The target is a Rap1a immunity protein domain-containing protein from Bacteria candidate phyla.

Target sequence: MKKVYGYVALACVVLAAGEAAAITGNDYQRLTPQERAMYVAGTLEGWIVADTVMRARPSAMFSTTFGQIVRCVSGRLSTAEVRTLVDRFVSRNPGERKQDMGQLVLLALDEACRK

Starting antibody Fv, numbered sequentially along each chain: VH: QVQLQQSGAELVKPGASVKLSCKASGYDFDIYVMYWVKQRPGQGLEWIGEIEAEEGLTNFNEKFKSKATLTVDKSSSTAYMQLSSLTSEDSAVYYCTRTNFDEYWGQGTLVTVSA VL: DIQMTQSPASLSVSVGETVTITCRASENIYRLLAWYQQKQGKSPQLLVYAADELEDGVPSRFSGSGSGTQYSLKINSLQSEDFGSYYCQHHSAFTRTFGGGTKLEIK

All structures and binding changes here are computational predictions, not laboratory measurements.

## Design 1: heavy 50 and light 94

Phenylalanine goes in place of heavy Glu50, which grazes target Ser78 and Ala80, and leucine in place of light Phe94, which rests against target Met38, Ala41 and Thr79. Computed binding drops sharply, and no reliable complex emerges. Crowding at heavy 50 or lost aromatic packing at light 94 could be responsible. The starting design remains the current lead.

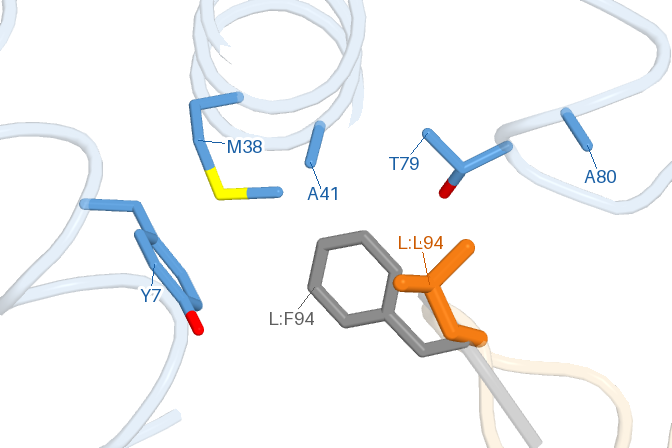
Leucine in place of light Phe94, overlaid on the earlier pose near target Met38, Ala41 and Thr79, with the old side chain gray, the new one orange and target residues blue. These views use one predicted model apiece and draw its polar contacts as dashes; the discussion ignores those that don't recur across predictions.

## Design 2: light 49 and 52

This design has aspartate in place of light Tyr49, a framework residue that packs and hydrogen-bonds with target Arg76, and glutamate in place of light Asp52, which forms a salt bridge with target Arg55. It ranks far lower, with no dependable pose. Although aspartate complements arginine's charge, it may be too small and polar to replace the ring's packing.

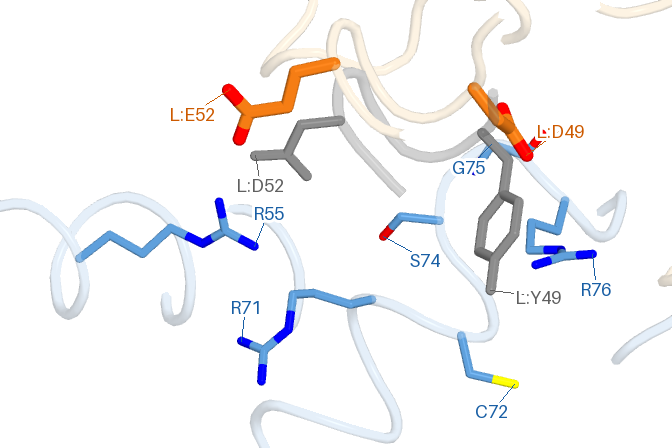
Aspartate at light 49 and glutamate at light 52, near target Arg76 and Arg55.

## Design 3: light 30 and 94

Asparagine stands in place of light Tyr30, which lies against target Val49, and tyrosine in place of light Phe94, beside target Met38, Ala41 and Thr79. The design is predicted to bind more weakly. Asn30 only brushes target Ile48, Val49 and Thr52, and Tyr94 only Ala41. Both mutations add polarity at largely hydrophobic patches, which plausibly loosens the packing.

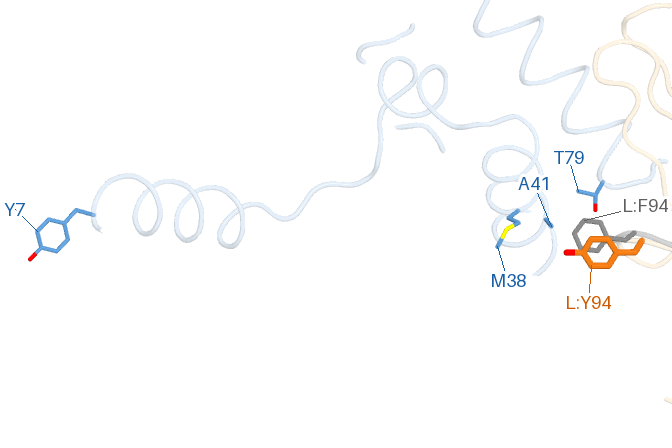
Tyrosine in place of light Phe94, with target Met38, Ala41 and Thr79.

## Design 4: light 52 and 53

The mutations are valine in place of light Asp52, the partner of target Arg55, and arginine in place of light Glu53, which just reaches target Arg71. The modelled interface deteriorates badly, leaving the pose uncertain. Removing two acids and adding a positive charge opposite two arginines probably causes repulsion.

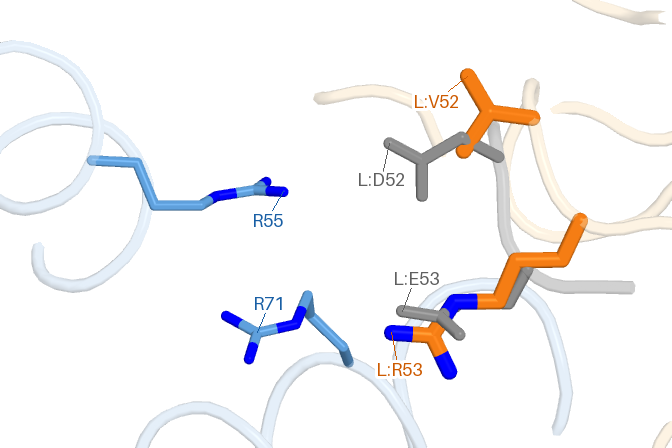
Valine at light 52 and arginine at light 53, near target Arg55 and Arg71.

## Design 5: light 52 and 53

Here glutamate goes in place of light Asp52 and aspartate in place of light Glu53, facing target Arg55 and Arg71 respectively. Computed binding is essentially unchanged, and the current lead stays. Glu52 keeps the salt bridge, while Asp53 makes no lasting contact. Preserving charge seems sufficient here, and the tolerance of Glu52 points to Asp49 as the likelier problem in design 2.

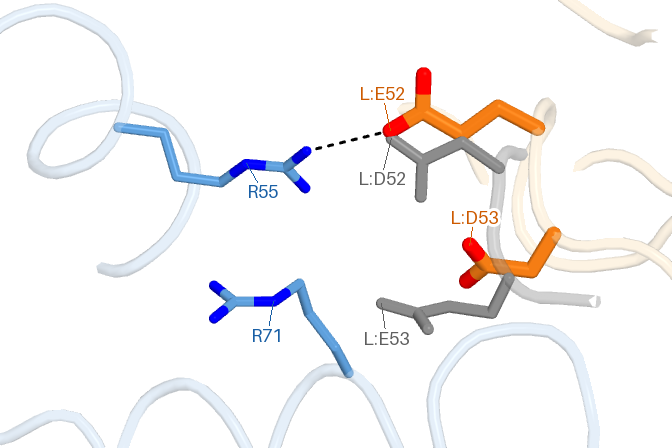
Glutamate at light 52 and aspartate at light 53, with target Arg55 and Arg71.

## Design 6: heavy 57 and 101

Aspartate goes in place of heavy Leu57, which touches target Pro33, and leucine in place of heavy Phe101. This CDR-H3 ring nestles among target Cys72, Val73, Arg76, Leu77, Leu85, Ala112 and Cys113, and its backbone hydrogen-bonds to Arg76. The pair is expected to hurt severely, and no trustworthy pose results. Leucine may underfill the pocket, and aspartate is a poor partner for proline.

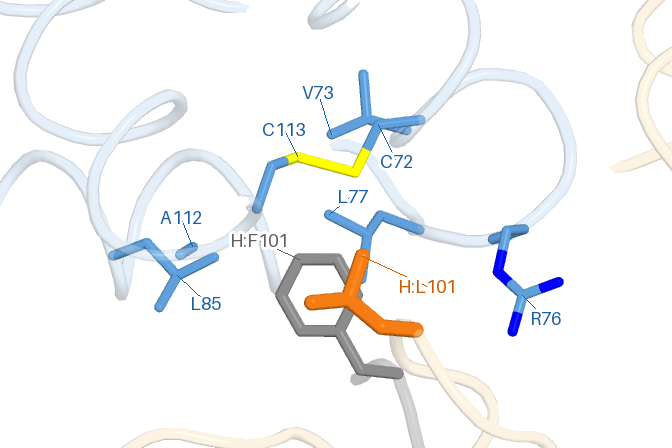
Leucine in place of heavy Phe101, among target Cys72, Val73, Leu77 and Leu85.

## Design 7: light 30 and 55

This design carries leucine in place of light Tyr30, next to target Val49, and alanine in place of light Glu55, which pairs with target Arg76. It ranks level with the current lead and is not kept. Leu30 settles against target Ile48, Ala55 loses contact, and heavy Asp28 gains a salt bridge to target Arg88. Hydrophobic packing may be enough at light 30, and the Arg76 salt bridge looks dispensable.

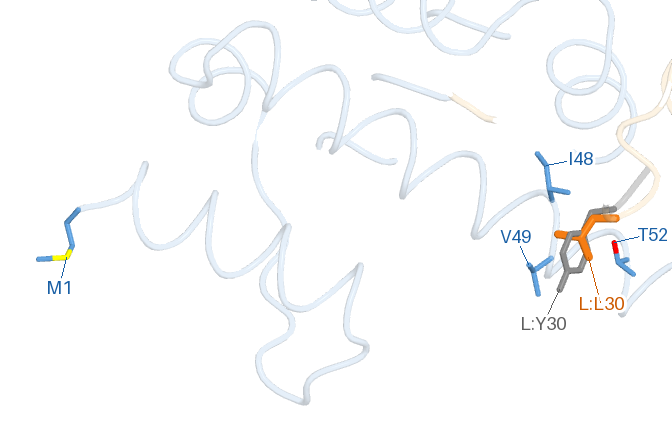
Leucine in place of light Tyr30, near target Ile48, Val49 and Thr52.

## Design 8: heavy 31 and 33

In CDR-H1, valine goes in place of heavy Ile31, which leans on target Arg88, and asparagine in place of heavy Val33, which meets target Ala80 and Glu81. Predicted binding is much weaker, with no convincing complex. Valine shortens the reach and asparagine gives up a compact, beta-branched shape, but their effects cannot be separated.

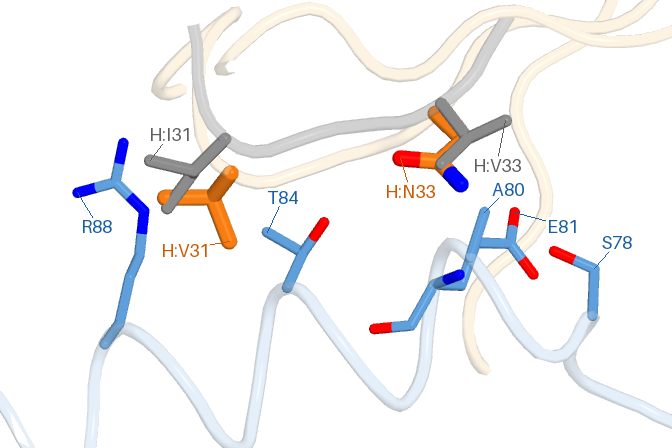
Valine at heavy 31 and asparagine at heavy 33, near target Ala80, Glu81 and Arg88.

## Design 9: heavy 55 and light 52

Aspartate stands in place of heavy Glu55, which touches target Pro33 and forms a salt bridge with Arg36, and asparagine in place of light Asp52, opposite target Arg55. Computed binding falls steeply, and the pose becomes unreliable. Shortening one acid and neutralizing another may weaken two charge pairs at once.

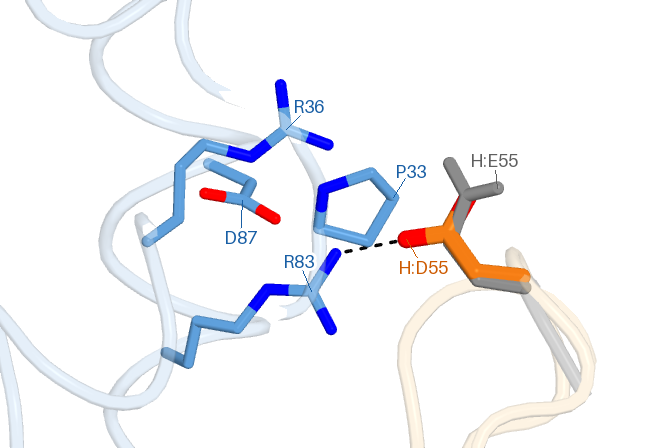
Aspartate in place of heavy Glu55, near target Pro33, Arg36 and Arg83.

## Design 10: heavy 31 and light 31

Tryptophan goes in place of heavy Ile31, beside target Arg88, and tyrosine in place of light Arg31, which sits close to the like-charged target Arg55. The design is predicted to bind more tightly and becomes the current lead. Trp31 lies against target Asp87 and Arg88, with a backbone hydrogen bond to Thr84, while Tyr31 packs against target Thr52 and Arg55. Relieved repulsion and broader aromatic contact could both contribute.

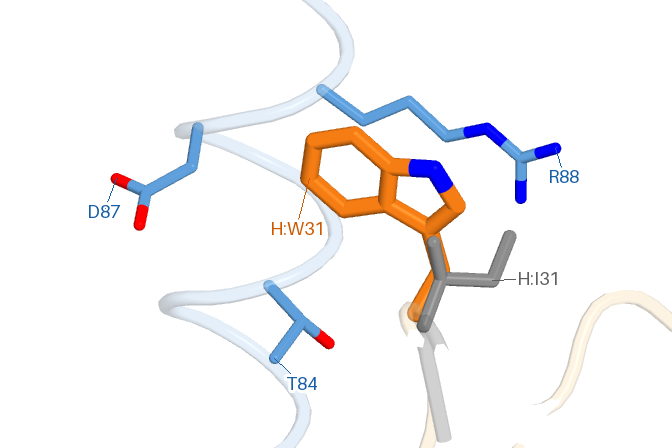
Tryptophan in place of heavy Ile31, with target Thr84, Asp87 and Arg88.

## Design 11: light 92 and 93

The mutations are aspartate in place of light Ser92, which has no persistent target contact, and serine in place of light Ala93, whose backbone hydrogen-bonds to target Thr79. The modelled interface is about as good as before, so neither is kept. Asp92 stays out of contact, while Ser93 retains the Thr79 bond and adds one to target Glu45. That bond may merely replace one with water.

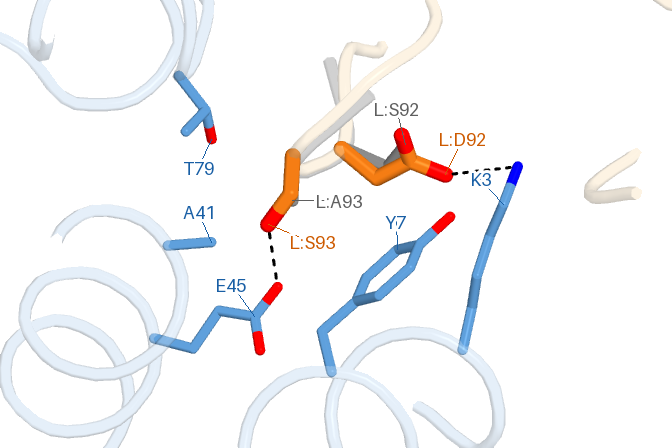
Aspartate at light 92 and serine at light 93, near target Glu45 and Thr79.

## Design 12: heavy 29 and 33

Serine goes in place of heavy Phe29, which makes no stable target contact, and threonine in place of heavy Val33, against target Ala80 and Glu81. Computed binding goes up, making this the current lead. Thr33 packs against target Ser78 and Glu81, hydrogen-bonding to Ser78 and, through backbone, to Glu81. Heavy Asp30 also gains a salt bridge to target Arg88. Threonine adds a hydroxyl to valine's shape, which seems to suit this polar spot, though Ser29, still out of contact, may help by reshaping the loop.

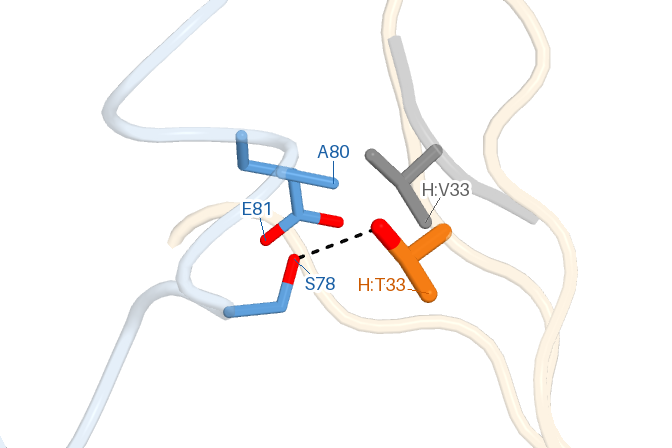
Threonine in place of heavy Val33, with target Ser78, Ala80 and Glu81.

## Design 13: heavy 55 and 101

This design has methionine in place of heavy Glu55, which contacts target Pro33, Arg36 and Arg83, and tyrosine in place of heavy Phe101, which meets target Cys72, Arg76 and Leu77. It ranks far below the current lead. Met55 keeps only the Pro33 contact, while Tyr101 skims the pocket and loses the backbone bond to Arg76. The lost Arg36 salt bridge and a hydroxyl at a hydrophobic site are both plausible causes.

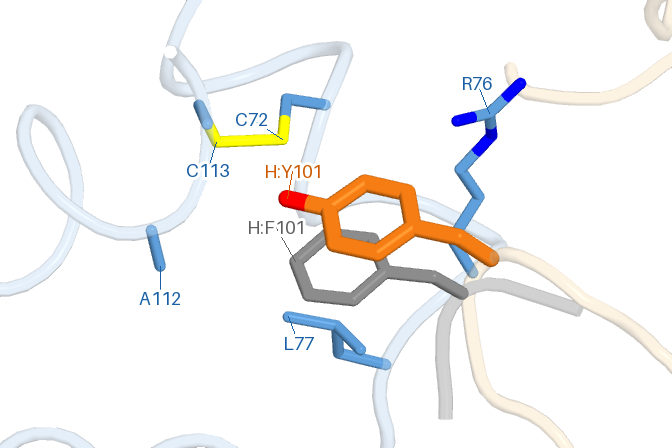
Tyrosine in place of heavy Phe101, near target Cys72, Arg76, Leu77 and Ala112.

## Design 14: light 52 and 94

Asparagine goes in place of light Asp52, paired with target Arg55, and leucine in place of light Phe94, against target Met38, Ala41 and Thr79. The modelled interface deteriorates. Asn52 hardly meets Arg55, and Leu94 has no steady contact. Each mutation appears to surrender an interaction without supplying another.

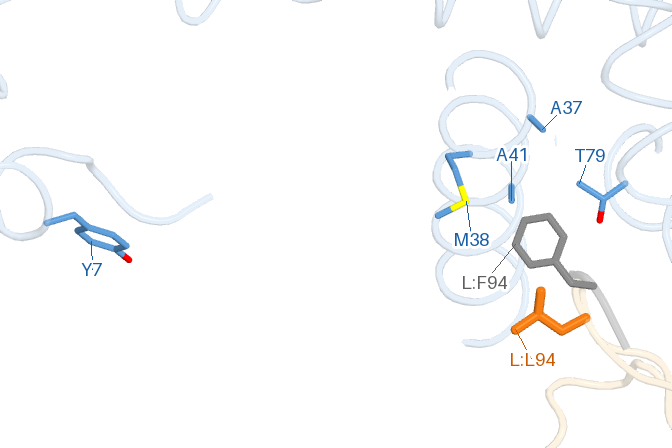
Leucine in place of light Phe94, near target Met38, Ala41 and Thr79.

## Design 15: heavy 31 and 33

Two starting residues return: isoleucine in place of heavy Trp31, which now covers target Glu81, Thr84, Leu85 and Arg88, and valine in place of heavy Thr33, bonded to target Ser78 and Glu81. Predicted binding barely moves, and the current lead keeps Trp31 and Thr33. Ile31 only grazes Arg88 and Val33 loses the hydrogen bonds, but heavy Tyr32 picks up Arg88. Neighbors may compensate, or the earlier gains may owe more to light Tyr31 and heavy Ser29 than the contacts suggest.

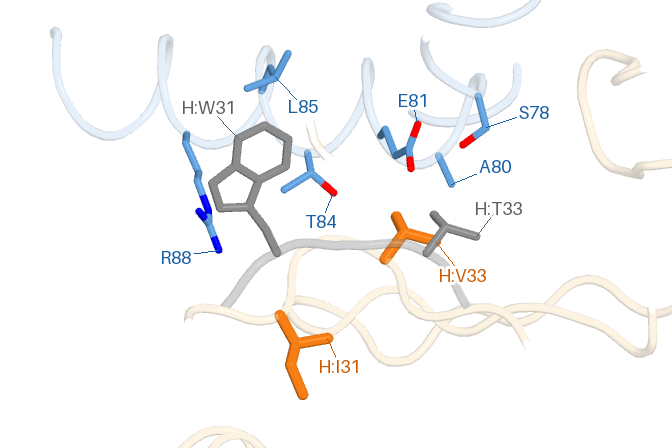
Isoleucine at heavy 31 and valine at heavy 33, with target Ser78, Glu81 and Arg88.

## Design 16: heavy 101 and light 94

Serine stands in place of heavy Phe101, beside target Cys72, Arg76 and Leu77, and isoleucine in place of light Phe94, beside target Met38, Ala41 and Thr79. The design is predicted to bind far more weakly. Ser101 retains only a backbone hydrogen bond to Arg76, and Ile94 falls out of contact. Both hydrophobic sites are probably left underfilled.

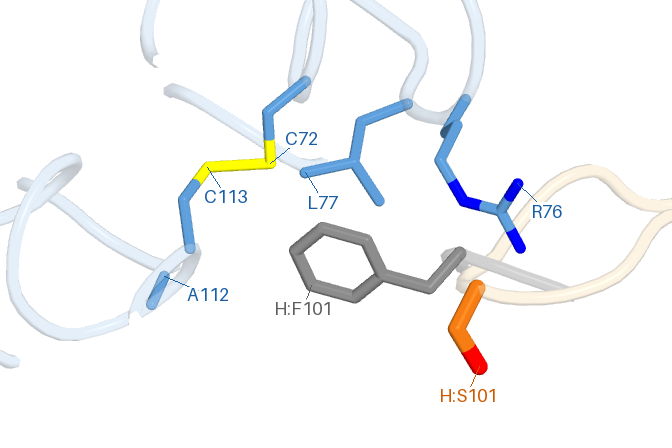
Serine in place of heavy Phe101, near target Cys72, Arg76 and Leu77.

## Design 17: light 32 and 52

Proline goes in place of light Leu32, which touches target Ile48, and tyrosine in place of light Asp52, the salt-bridge partner of target Arg55. Computed binding holds steady, leaving the current lead in place. Pro32 still meets Ile48, Tyr52 lies against Arg55, and light Tyr31 shifts to hydrogen-bond with target Asp51. An aromatic ring against arginine can apparently substitute for the charge pair, at least in this combination.

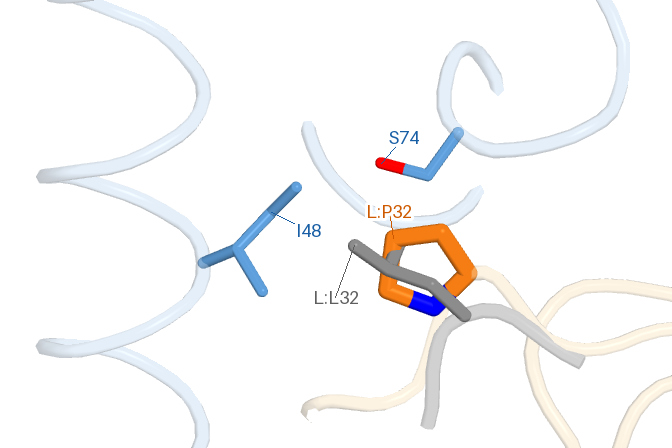
Proline in place of light Leu32, with target Ile48 and Ser74.

## Design 18: light 49 and 92

The mutations are leucine in place of light Tyr49, which now only packs against target Arg76, and aspartate in place of light Ser92, which lacks a steady contact. The modelled interface improves, and both carry forward. Leu49 fits against target Gly75 and Arg76, heavy Asn100 gains a backbone hydrogen bond with Arg76, and light Tyr31 bonds to target Asp51. A smaller hydrophobe may let the target loop seat better. Asp92 touches nothing consistently, so Leu49 is the likelier contributor, though it is not tested alone.

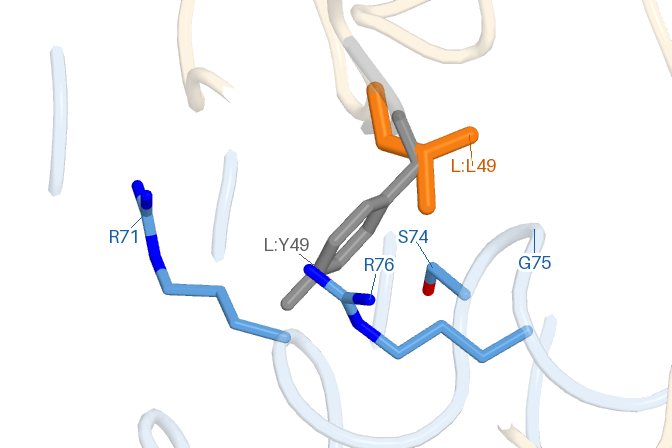
Leucine in place of light Tyr49, with target Gly75 and Arg76.

## What the predictions favor

Design 18 is the best overall, ranking far above the start with a confidently modelled interface. It carries heavy Ser29, Trp31 and Thr33 and light Tyr31, Leu49 and Asp92.

Final sequences: VH: QVQLQQSGAELVKPGASVKLSCKASGYDSDWYTMYWVKQRPGQGLEWIGEIEAEEGLTNFNEKFKSKATLTVDKSSSTAYMQLSSLTSEDSAVYYCTRTNFDEYWGQGTLVTVSA VL: DIQMTQSPASLSVSVGETVTITCRASENIYYLLAWYQQKQGKSPQLLVLAADELEDGVPSRFSGSGSGTQYSLKINSLQSEDFGSYYCQHHDAFTRTFGGGTKLEIK

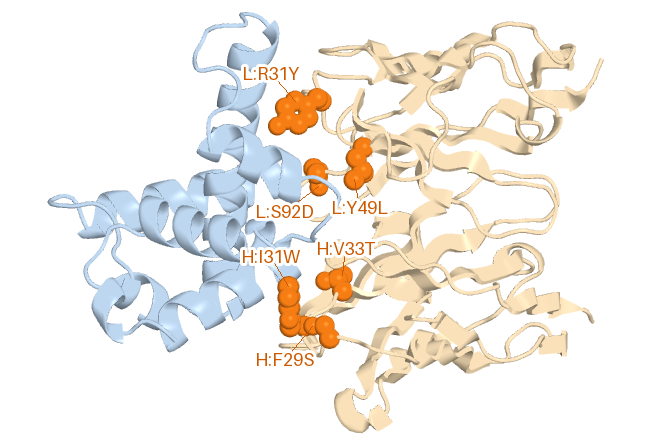
The final complex, with the target pale blue, the antibody pale orange and side chains that differ from the start as orange spheres.

The predictions favor two phenylalanine anchors: heavy 101 by target Leu77 and Ala112, and light 94 on target Met38, Ala41 and Thr79. Every design replacing either ranks lower, even with tyrosine, although each also carries a second mutation.

Hydrophobic side chains suit light 30 and 32 along target Ile48 and Val49, and leucine suits light 49 against the target's Gly75 and Arg76. Tryptophan at heavy 31 and threonine at heavy 33 fit the target surface from Ser78 to Arg88, but isoleucine and valine do about as well.

The target's arginines favor acidic or aromatic partners. Its Arg55 accepts tyrosine at light 31 and aspartate, glutamate or tyrosine at light 52, while light Glu53 meets target Arg71, and heavy Asp30, Glu52, Glu54 and Glu55 face target Arg83 and Arg88. The predictions argue against positive charge opposite these arginines, against shortening or neutralizing heavy Glu55, and against small polar residues where hydrophobic side chains now pack.